User: What surface of the target does this antibody Fv cover? The target is the Sushi domain of rat gamma-aminobutyric acid type B receptor subunit 1.

Target: CQIIHPPWEGGIRYRGLTRDQVKAINFLPVDYEIEYVCRGEREVVGPKVRKCLANGSWTDMDTPSRC

Starting antibody: VH: EVQLVESGGGLVQPGGSLRLSCAASGFTFSDYTMNWVRQAPGKGLEWVGEIKTKADSYTTHYAESVKGRFTISRDDSKNSLYLQMNSLKTEDTAVYYCARTSSPGNIVGFSENSLDPWGQGTTVTVSS VL: DIVMTQTPLSLSVTPGQPASISCKSSQSLLDIYGNNDLNWVLQKPGQSPQRLIYEGSYRSSGVPDRFSGSGSGTDFTLKISRVEAEDVGVYYCMQGLDGPTFGQGTKLEIK

This is the structural model for those sequences.
Amino acid sequence: CQIIHPPWEGGIRYRGLTRDQVKAINFLPVDYEIEYVCRGEREVVGPKVRKCLANGSWTDMDTPSRC
Amino acid sequence: EVQLVESGGGLVQPGGSLRLSCAASGFTFSDYTMNWVRQAPGKGLEWVGEIKTKADSYTTHYAESVKGRFTISRDDSKNSLYLQMNSLKTEDTAVYYCARTSSPGNIVGFSENSLDPWGQGTTVTVSS
Amino acid sequence: DIVMTQTPLSLSVTPGQPASISCKSSQSLLDIYGNNDLNWVLQKPGQSPQRLIYEGSYRSSGVPDRFSGSGSGTDFTLKISRVEAEDVGVYYCMQGLDGPTFGQGTKLEIK
């Protein structure tokens, strides 16, 4: 899948990667999961996690994730 | 609750050495960049330096005023941050605060050097 | 180093009246994600610093909504809509983009 980068309303957790690695990567492998994280006490409304599918698209992209 | 508690402050002569400690609790210490900030009596805040996480190879950065004299280290197994101060000058007299970079190192999109929370501070006096 | 310039350096305010503090940076504080790396910090008398505002406009947990931050790039403003006695202290702006640096501080006093 093509990597999803900030700026989103909050941050994105990329498990197993450093910030420098994320800046250098254009694609994430199948089954990789990203996690949306909100600032402060705000919570994610919508999917918190998106997973890379075999067809190269992320799960639940038709439903927006917001803080 | 997230807490940072500094210790090790005291009176030392110019040219002397002192080691400060900061005990952390209430969060996963190993995931966060940690900072030292100081405040001379009656003066403003001055950033001293930082130490990053294991994933960033514990990289340190220092303000020019302290390079070569101060060393920041951490022990993730003890949830502790340290400041080794050598070749102390009277200008180093200050309250020293530890402060946490507010977001963990594996989250992208937040400010890297936003500082929250801060400790209570420990006083270092360098005087003849 | 990024230089942070605060105005005014001292402010005396009647309780219930608004207050405004300006902070200007020597270069843009926008990061590569479009966030302003600007923080407002309050140090109340005899206390350690506490973060009020981060990323230019976001209030820290527990900060009353009478505090608001605005601005972008190089020019930022902290506003207190109705000053209360508990708001006395020194307000610092801080950039976190490139080795944190602080403004000189603005001392807020009650008239």
């Amino acid at each position: 899948c093509q990597i999803i980068h900030p700026p989103w309303e909050g941050g994105i957790r990329y498990r197993g990667l450093t910030r420098d690695q994320v800046k250098a990567i254009n694609f994430l492998p199948v089954d990789y999961e990203i996690e949306y994280v909100c600032r402060g006490e705000r919570e994610v409304v919508g999917p918190k996690v998106r997973k890379c599918l075999a067809n190269g698209s992320w799960t639940d992209m038709d439903t927006p994730s917001r803080c | 609750e997230v807490q940072l508690v500094e210790s090790g402050g005291g009176l030392v002569q110019p040219g002397g050495s002192l080691r400060l400690s900061c005990a952390a609790s209430g969060f996963t210490f190993s995931d966060y960049t940690m900072n030292w900030v100081r405040q001379a009596p009656g003066k403003g805040l001055e950033w001293v330096g930082e130490i990053k996480t294991k994933a960033d190879s514990y990289t340190t950065h220092y303000a020019e005023s302290v390079k070569g004299r101060f060393t920041i280290s951490r022990d993730d197994s003890k949830n502790s941050l340290y400041l080794q101060m050598n070749s102390l000058k009277t200008e180093d007299t200050a309250v020293y605060y530890c402060a946490r970079t507010s977001s963990p190192g594996n989250i992208v999109g937040f400010s890297e050097n936003s500082l929250d929370p801060w400790g209570q501070g420990t006083t270092v006096t360098v005087s003849s | 180093d990024i230089v942070m310039t605060q105005t005014p350096l001292s402010l005396s305010v009647t309780p219930g009246q608004p207050a405004s503090i300006s902070c200007k940076s020597s270069q843009s504080l926008l990061d590569i994600y479009g966030n302003n790396d600007l923080n407002w910090v309050l140090q109340k008398p005899g206390q350690s610093p506490q973060r009020l505002i981060y990323e230019g406009s976001y209030r820290s947990s527990g900060v009353p909504d009478r505090f608001s931050g605005s601005g972008s790039g190089t020019d930022f403003t902290l506003k207190i809509s109705r000053v209360e006695a508990e708001d006395v202290g020194v307000y610092y702006c801080m950039q976190g983009l490139d080795g944190p640096t602080f403004g000189q501080g603005t001392k807020l006093e009650i008239k």

Advisor: It covers the strands carrying target Arg13 and Val37, the helix from Arg19 to Lys23, and the loop around Arg39. Heavy CDR-H3 makes most of the contacts, while the light chain gathers around target Arg39. Numbering runs sequentially along each chain, without an antibody scheme. All structures and binding changes here are computed predictions, unconfirmed by measurement.

User: Heavy Gly105 in CDR-H3 grazes target Arg19. Is the p.Gly105Trp variant a stronger binder?

Advisor: No, it is predicted to bind about as well. The tryptophan rests against target Gly16, Leu17 and Thr18, and heavy Asp56 moves away from the like charge of target Asp20. These apparent benefits bring no clear gain, so the parent sequence, the best design so far, stays.

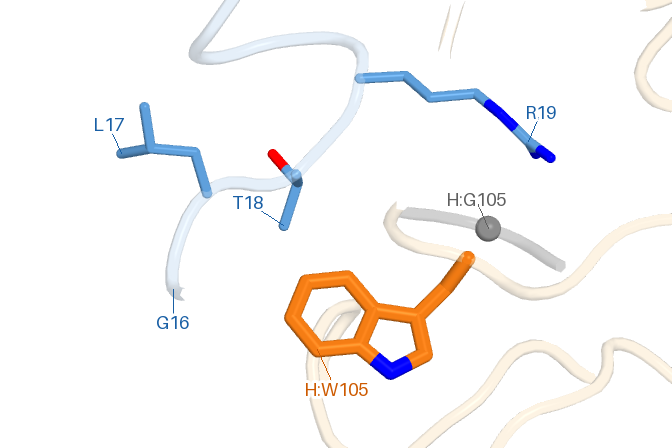
Heavy p.Gly105Trp, with the old residue gray, the new one orange, and target Gly16 through Arg19 blue. Each close-up shows one of several predicted models, with close polar atoms joined by dashes; the text goes by what most predictions agree on, which may be fewer bonds.

User: Heavy Pro104 hydrogen-bonds through its backbone to target Arg19, heavy Val108 nestles among target Pro6, Tyr14, Arg19 and Val22, and light Ile32 meets target Lys23. Is combining heavy p.Pro104Gln, heavy p.Val108Phe and light p.Ile32Glu an improvement or a regression?

Advisor: Neither; it is predicted to perform on par and is not kept. Its placement on the target is too uncertain to interpret any replacement.

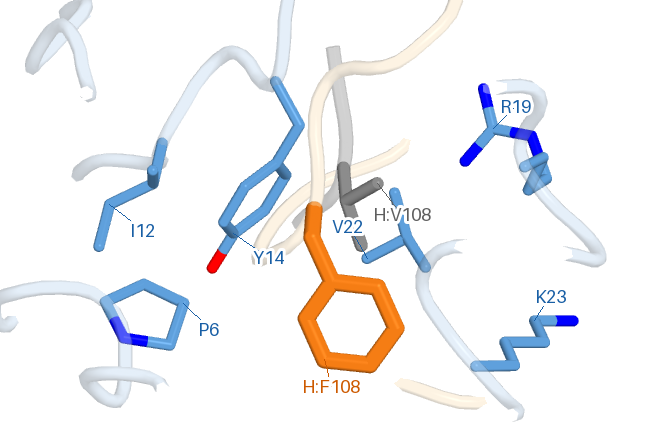
Heavy p.Val108Phe with target Pro6, Ile12, Tyr14, Arg19, Val22 and Lys23.

User: Light Tyr33 in CDR-L1 leans on target Pro6. Could p.Tyr33Phe cost the binder some grip?

Advisor: Yes, the predicted grip loosens. The missing hydroxyl may matter, but no reliable structure shows how.

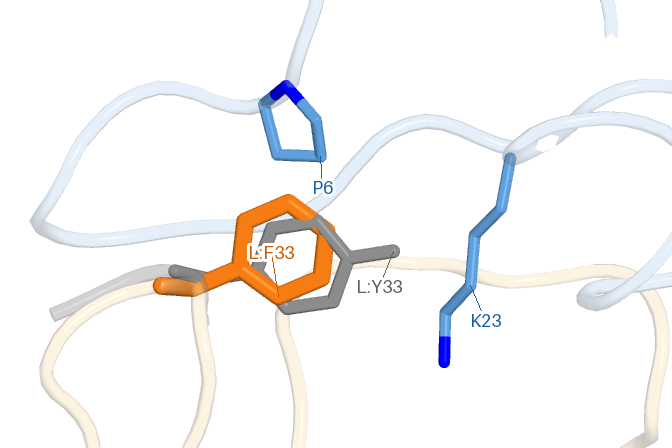
Light p.Tyr33Phe with target Pro6 and Lys23.

User: Light Tyr58 in CDR-L2 lies against target Arg39 and Arg42. True or false: light p.Tyr58Phe strengthens binding when joined by heavy p.Pro104Glu and light p.Tyr33Phe, at the contacts with target Arg19 and Pro6.

Advisor: False; predicted binding is essentially unchanged, and the parent sequence stays. The other replacements may offset light p.Tyr33Phe, though the contacts are unresolved.

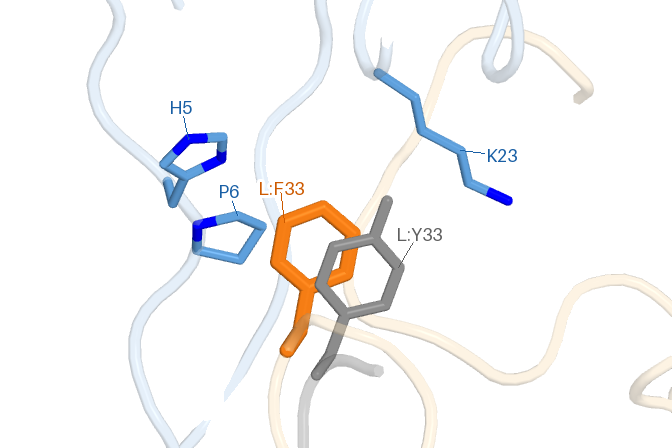
Light p.Tyr33Phe with target His5, Pro6 and Lys23.

User: Heavy Glu112 in CDR-H3 rests on target Arg19. Is a variant with heavy p.Glu112Trp, plus heavy p.Val108Asp and light p.Tyr58Gln at the contacts already described, predicted to be the better binder?

Advisor: No, predicted worse, with no dependable bound arrangement. Putting a charge in the valine's largely nonpolar surroundings is plausibly costly, but no single replacement can be blamed.

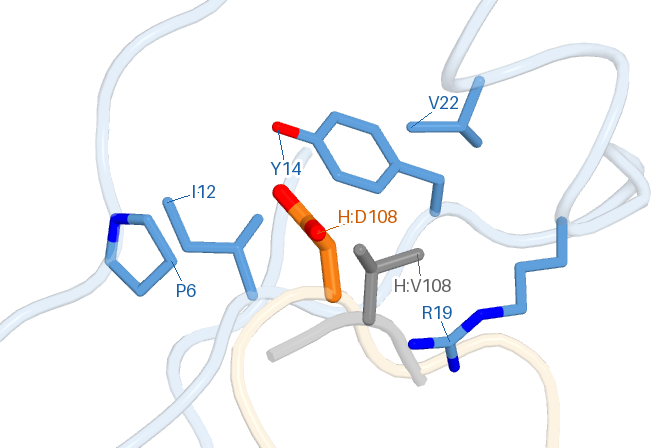
Heavy p.Val108Asp with target Pro6, Ile12, Tyr14, Arg19 and Val22.

User: Does heavy p.Glu112Asp alone, at that contact with target Arg19, undermine what the parent sequence does well?

Advisor: Yes, it undermines predicted binding. The new geometry is uncertain, but aspartate keeps the charge and is one carbon shorter, which suggests that reach matters.

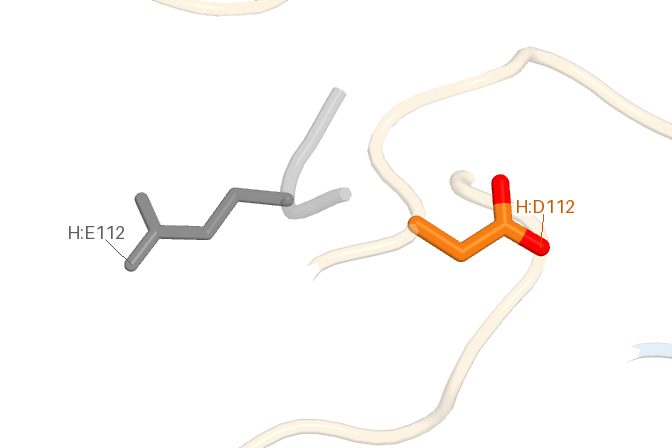
Heavy p.Glu112Asp, with the old binder superimposed on the new and no target residue close enough to draw.

User: Heavy Ser103 in CDR-H3 only brushes target Arg19. Is the p.Ser103Ile variant a stronger binder?

Advisor: Yes, it is predicted stronger and becomes the parent sequence. Isoleucine also just brushes target Arg19, so contacts do not explain the gain. Its branched side chain might steady the loop.

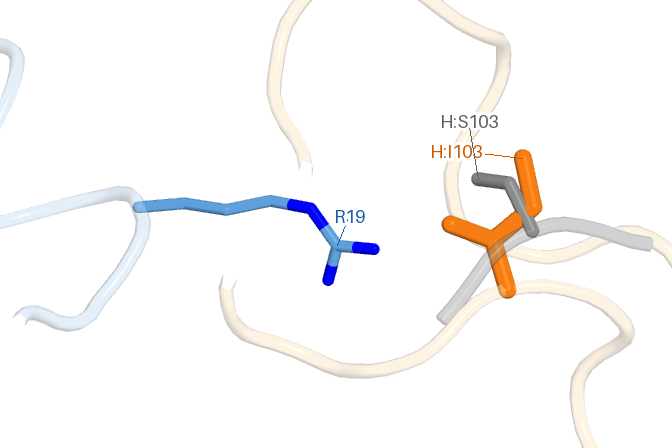
Heavy p.Ser103Ile with target Arg19.

User: Heavy Thr53 in CDR-H2 has no consistent target contact. Is p.Thr53Val an improvement or a regression?

Advisor: Neither; computed binding is on par, and threonine stays. Valine makes no lasting contact either, and a salt bridge between heavy Glu112 and target Arg19 disappears without evident cost.

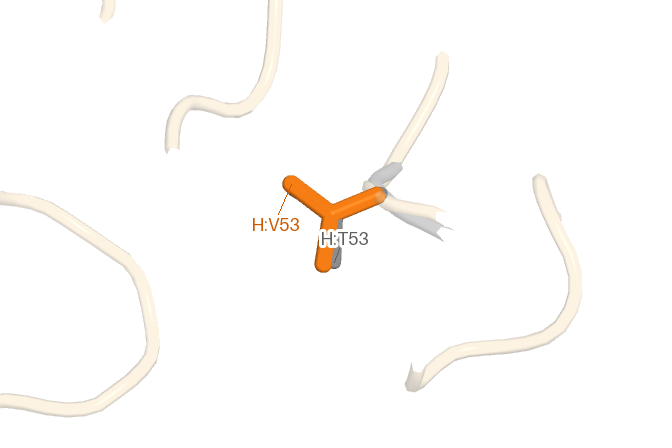
Heavy p.Thr53Val, with no target residue near enough to draw.

User: Heavy Ala55 grazes target Thr18, heavy Thr101 has no regular contact, and heavy Gly105 skims target Leu17 through Arg19. Could heavy p.Ala55Gly, p.Thr101Val and p.Gly105Ala together cost some grip?

Advisor: No, the predicted grip tightens, and all three enter the parent sequence. The heavy Gly55 backbone hydrogen-bonds to target Gln21, heavy Val101 brushes target Arg19, and heavy Ala105 bonds with that arginine backbone to backbone.

Elsewhere, heavy Lys52 gains a salt bridge with target Asp20, heavy Asp56 hydrogen-bonds to target Thr18, and heavy Ile103 settles against target Arg19. CDR-H2 and CDR-H3 seem to fit the helix more closely, though the credit cannot be divided among the replacements.

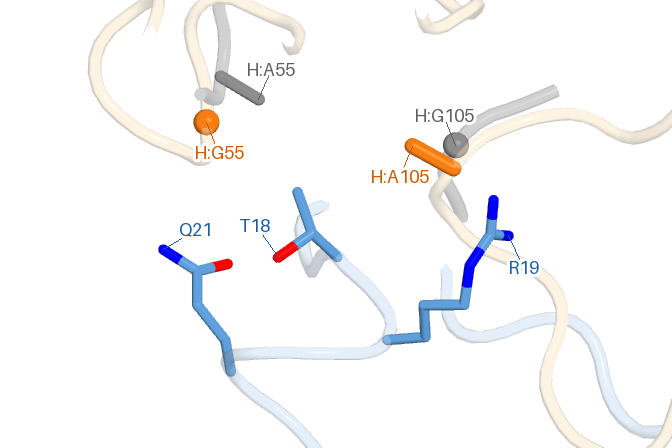
Heavy p.Gly105Ala and p.Ala55Gly with target Thr18, Arg19 and Gln21.

User: Heavy Pro104 still bonds to target Arg19 through its backbone. True or false: p.Pro104Glu alone strengthens binding.

Advisor: True, predicted binding improves slightly, and the replacement is carried forward. Glutamate keeps the backbone bond and adds a salt bridge to target Arg13, while light Tyr58 regains contact with target Arg42. The charge pairing probably helps, although the earlier combination containing this replacement shows no net gain.

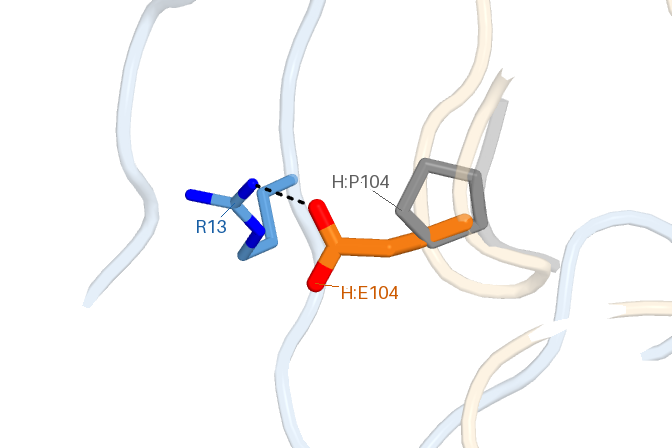
Heavy p.Pro104Glu with target Arg13.

User: Heavy Val108 sits among target Pro6, Tyr14, Arg19 and Val22 and pairs its backbone with target Ile12. Is the p.Val108Leu variant predicted to be the better binder?

Advisor: No, predicted far worse, and no trustworthy structure emerges. Valine's branching near the backbone may suit this site. Size alone is an inadequate explanation, since the earlier combination with the larger phenylalanine holds level.

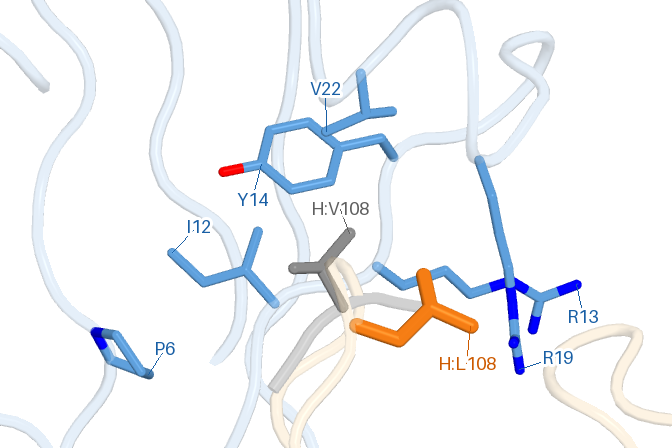
Heavy p.Val108Leu with target Pro6, Ile12, Arg13, Tyr14, Arg19 and Val22.

User: Heavy Phe110 in CDR-H3 lies across target Gly10, Gly11, Val37, Cys38 and Arg39. Does p.Phe110Tyr undermine what the parent sequence does well?

Advisor: Yes, it is predicted to undermine binding. Tyrosine keeps those contacts and hydrogen-bonds to the backbone of target Val37 through Arg39. Light Tyr54 also meets target Arg39, but heavy Val108 loses target Pro6. Burying and accommodating the hydroxyl may cost more than its bonds repay.

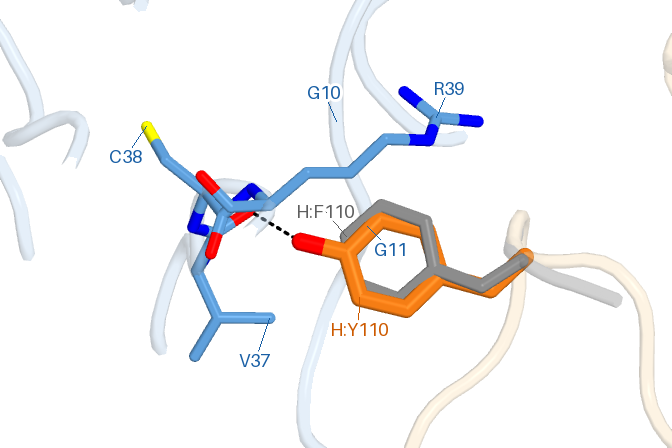
Heavy p.Phe110Tyr with target Gly10, Gly11, Val37, Cys38 and Arg39.

User: The heavy Gly55 backbone bonds to target Gln21. Is the p.Gly55Asn variant a stronger binder?

Advisor: No, it is predicted weaker. Asparagine only skims target Gly16, Thr18 and Gln21. Heavy Lys52, Asp56 and Ile103 lose their respective interactions with target Asp20, Thr18 and Arg19, while heavy Phe110, heavy Glu112 and light Tyr33 gain ones with that arginine. A side chain here may keep CDR-H2 from seating closely.

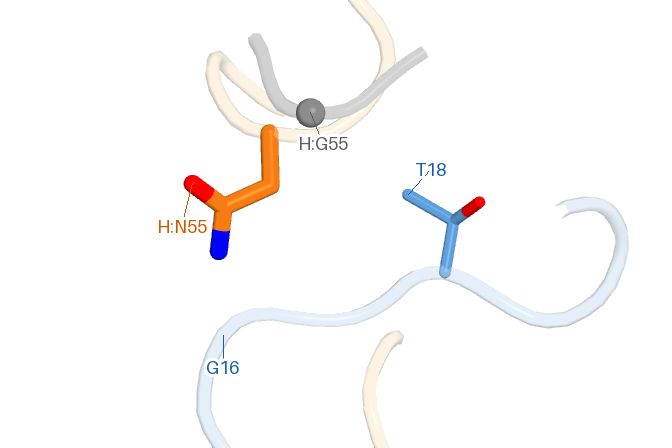
Heavy p.Gly55Asn with target Gly16 and Thr18.

User: Heavy Glu112 now rests on target Arg19 and forms a salt bridge with target Lys23. Is p.Glu112Tyr an improvement or a regression?

Advisor: A predicted regression. Tyrosine still meets target Arg19 but gives up the salt bridge, a likely source of the cost. Heavy Phe110 gains a backbone bond to that arginine, but heavy Ile103 and Glu104 lose interactions with it, and heavy Ile107 leaves target Val37.

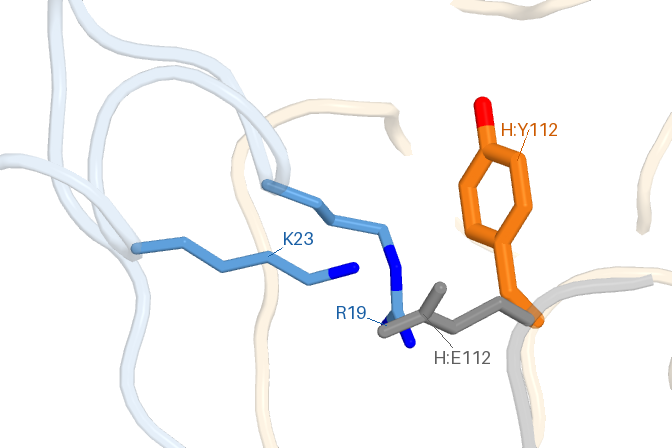
Heavy p.Glu112Tyr with target Arg19 and Lys23.

User: Which design is best overall?

Advisor: The one carrying heavy p.Ala55Gly, p.Thr101Val, p.Ser103Ile, p.Pro104Glu and p.Gly105Ala, with the light chain unchanged. It is predicted to bind far better than the start, with moderate confidence in the modelled interface.

Final antibody: VH: EVQLVESGGGLVQPGGSLRLSCAASGFTFSDYTMNWVRQAPGKGLEWVGEIKTKGDSYTTHYAESVKGRFTISRDDSKNSLYLQMNSLKTEDTAVYYCARVSIEANIVGFSENSLDPWGQGTTVTVSS VL: DIVMTQTPLSLSVTPGQPASISCKSSQSLLDIYGNNDLNWVLQKPGQSPQRLIYEGSYRSSGVPDRFSGSGSGTDFTLKISRVEAEDVGVYYCMQGLDGPTFGQGTKLEIK

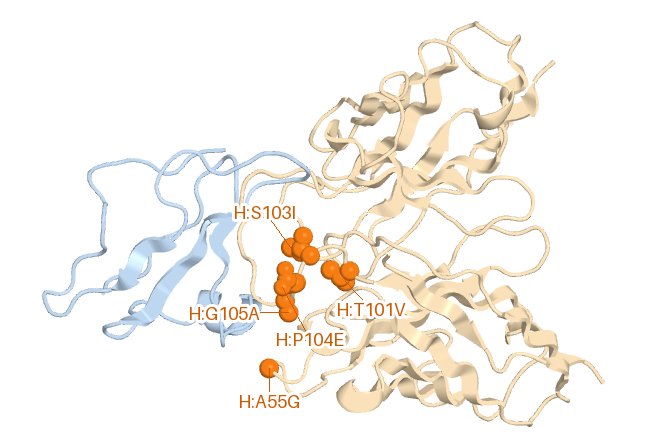
The final complex, with the target pale blue, the binder pale orange, and side chains that differ from the start as orange spheres.

User: What does this target want from a binder?

Advisor: The predictions favor a CDR-H3 that bonds to the backbone of target Ile12, Tyr14 and Arg19, with nonpolar heavy Ile107, Val108 and Phe110 at its center. Around it, they favor complementary charges: heavy Glu104 for target Arg13, heavy Glu112 for target Lys23, light Glu55 for target Arg39, and heavy Lys52 for target Asp20. Near the helix, they prefer branched heavy Ile103 and, as a set, compact heavy Gly55, Val101 and Ala105.

They disfavor leucine at heavy 108, tyrosine at heavy 110, asparagine at heavy 55, a shorter or aromatic side chain at heavy 112, and removing the light Tyr33 hydroxyl on its own. Added contacts alone do not ensure better predicted binding, so weigh each against the interactions it displaces.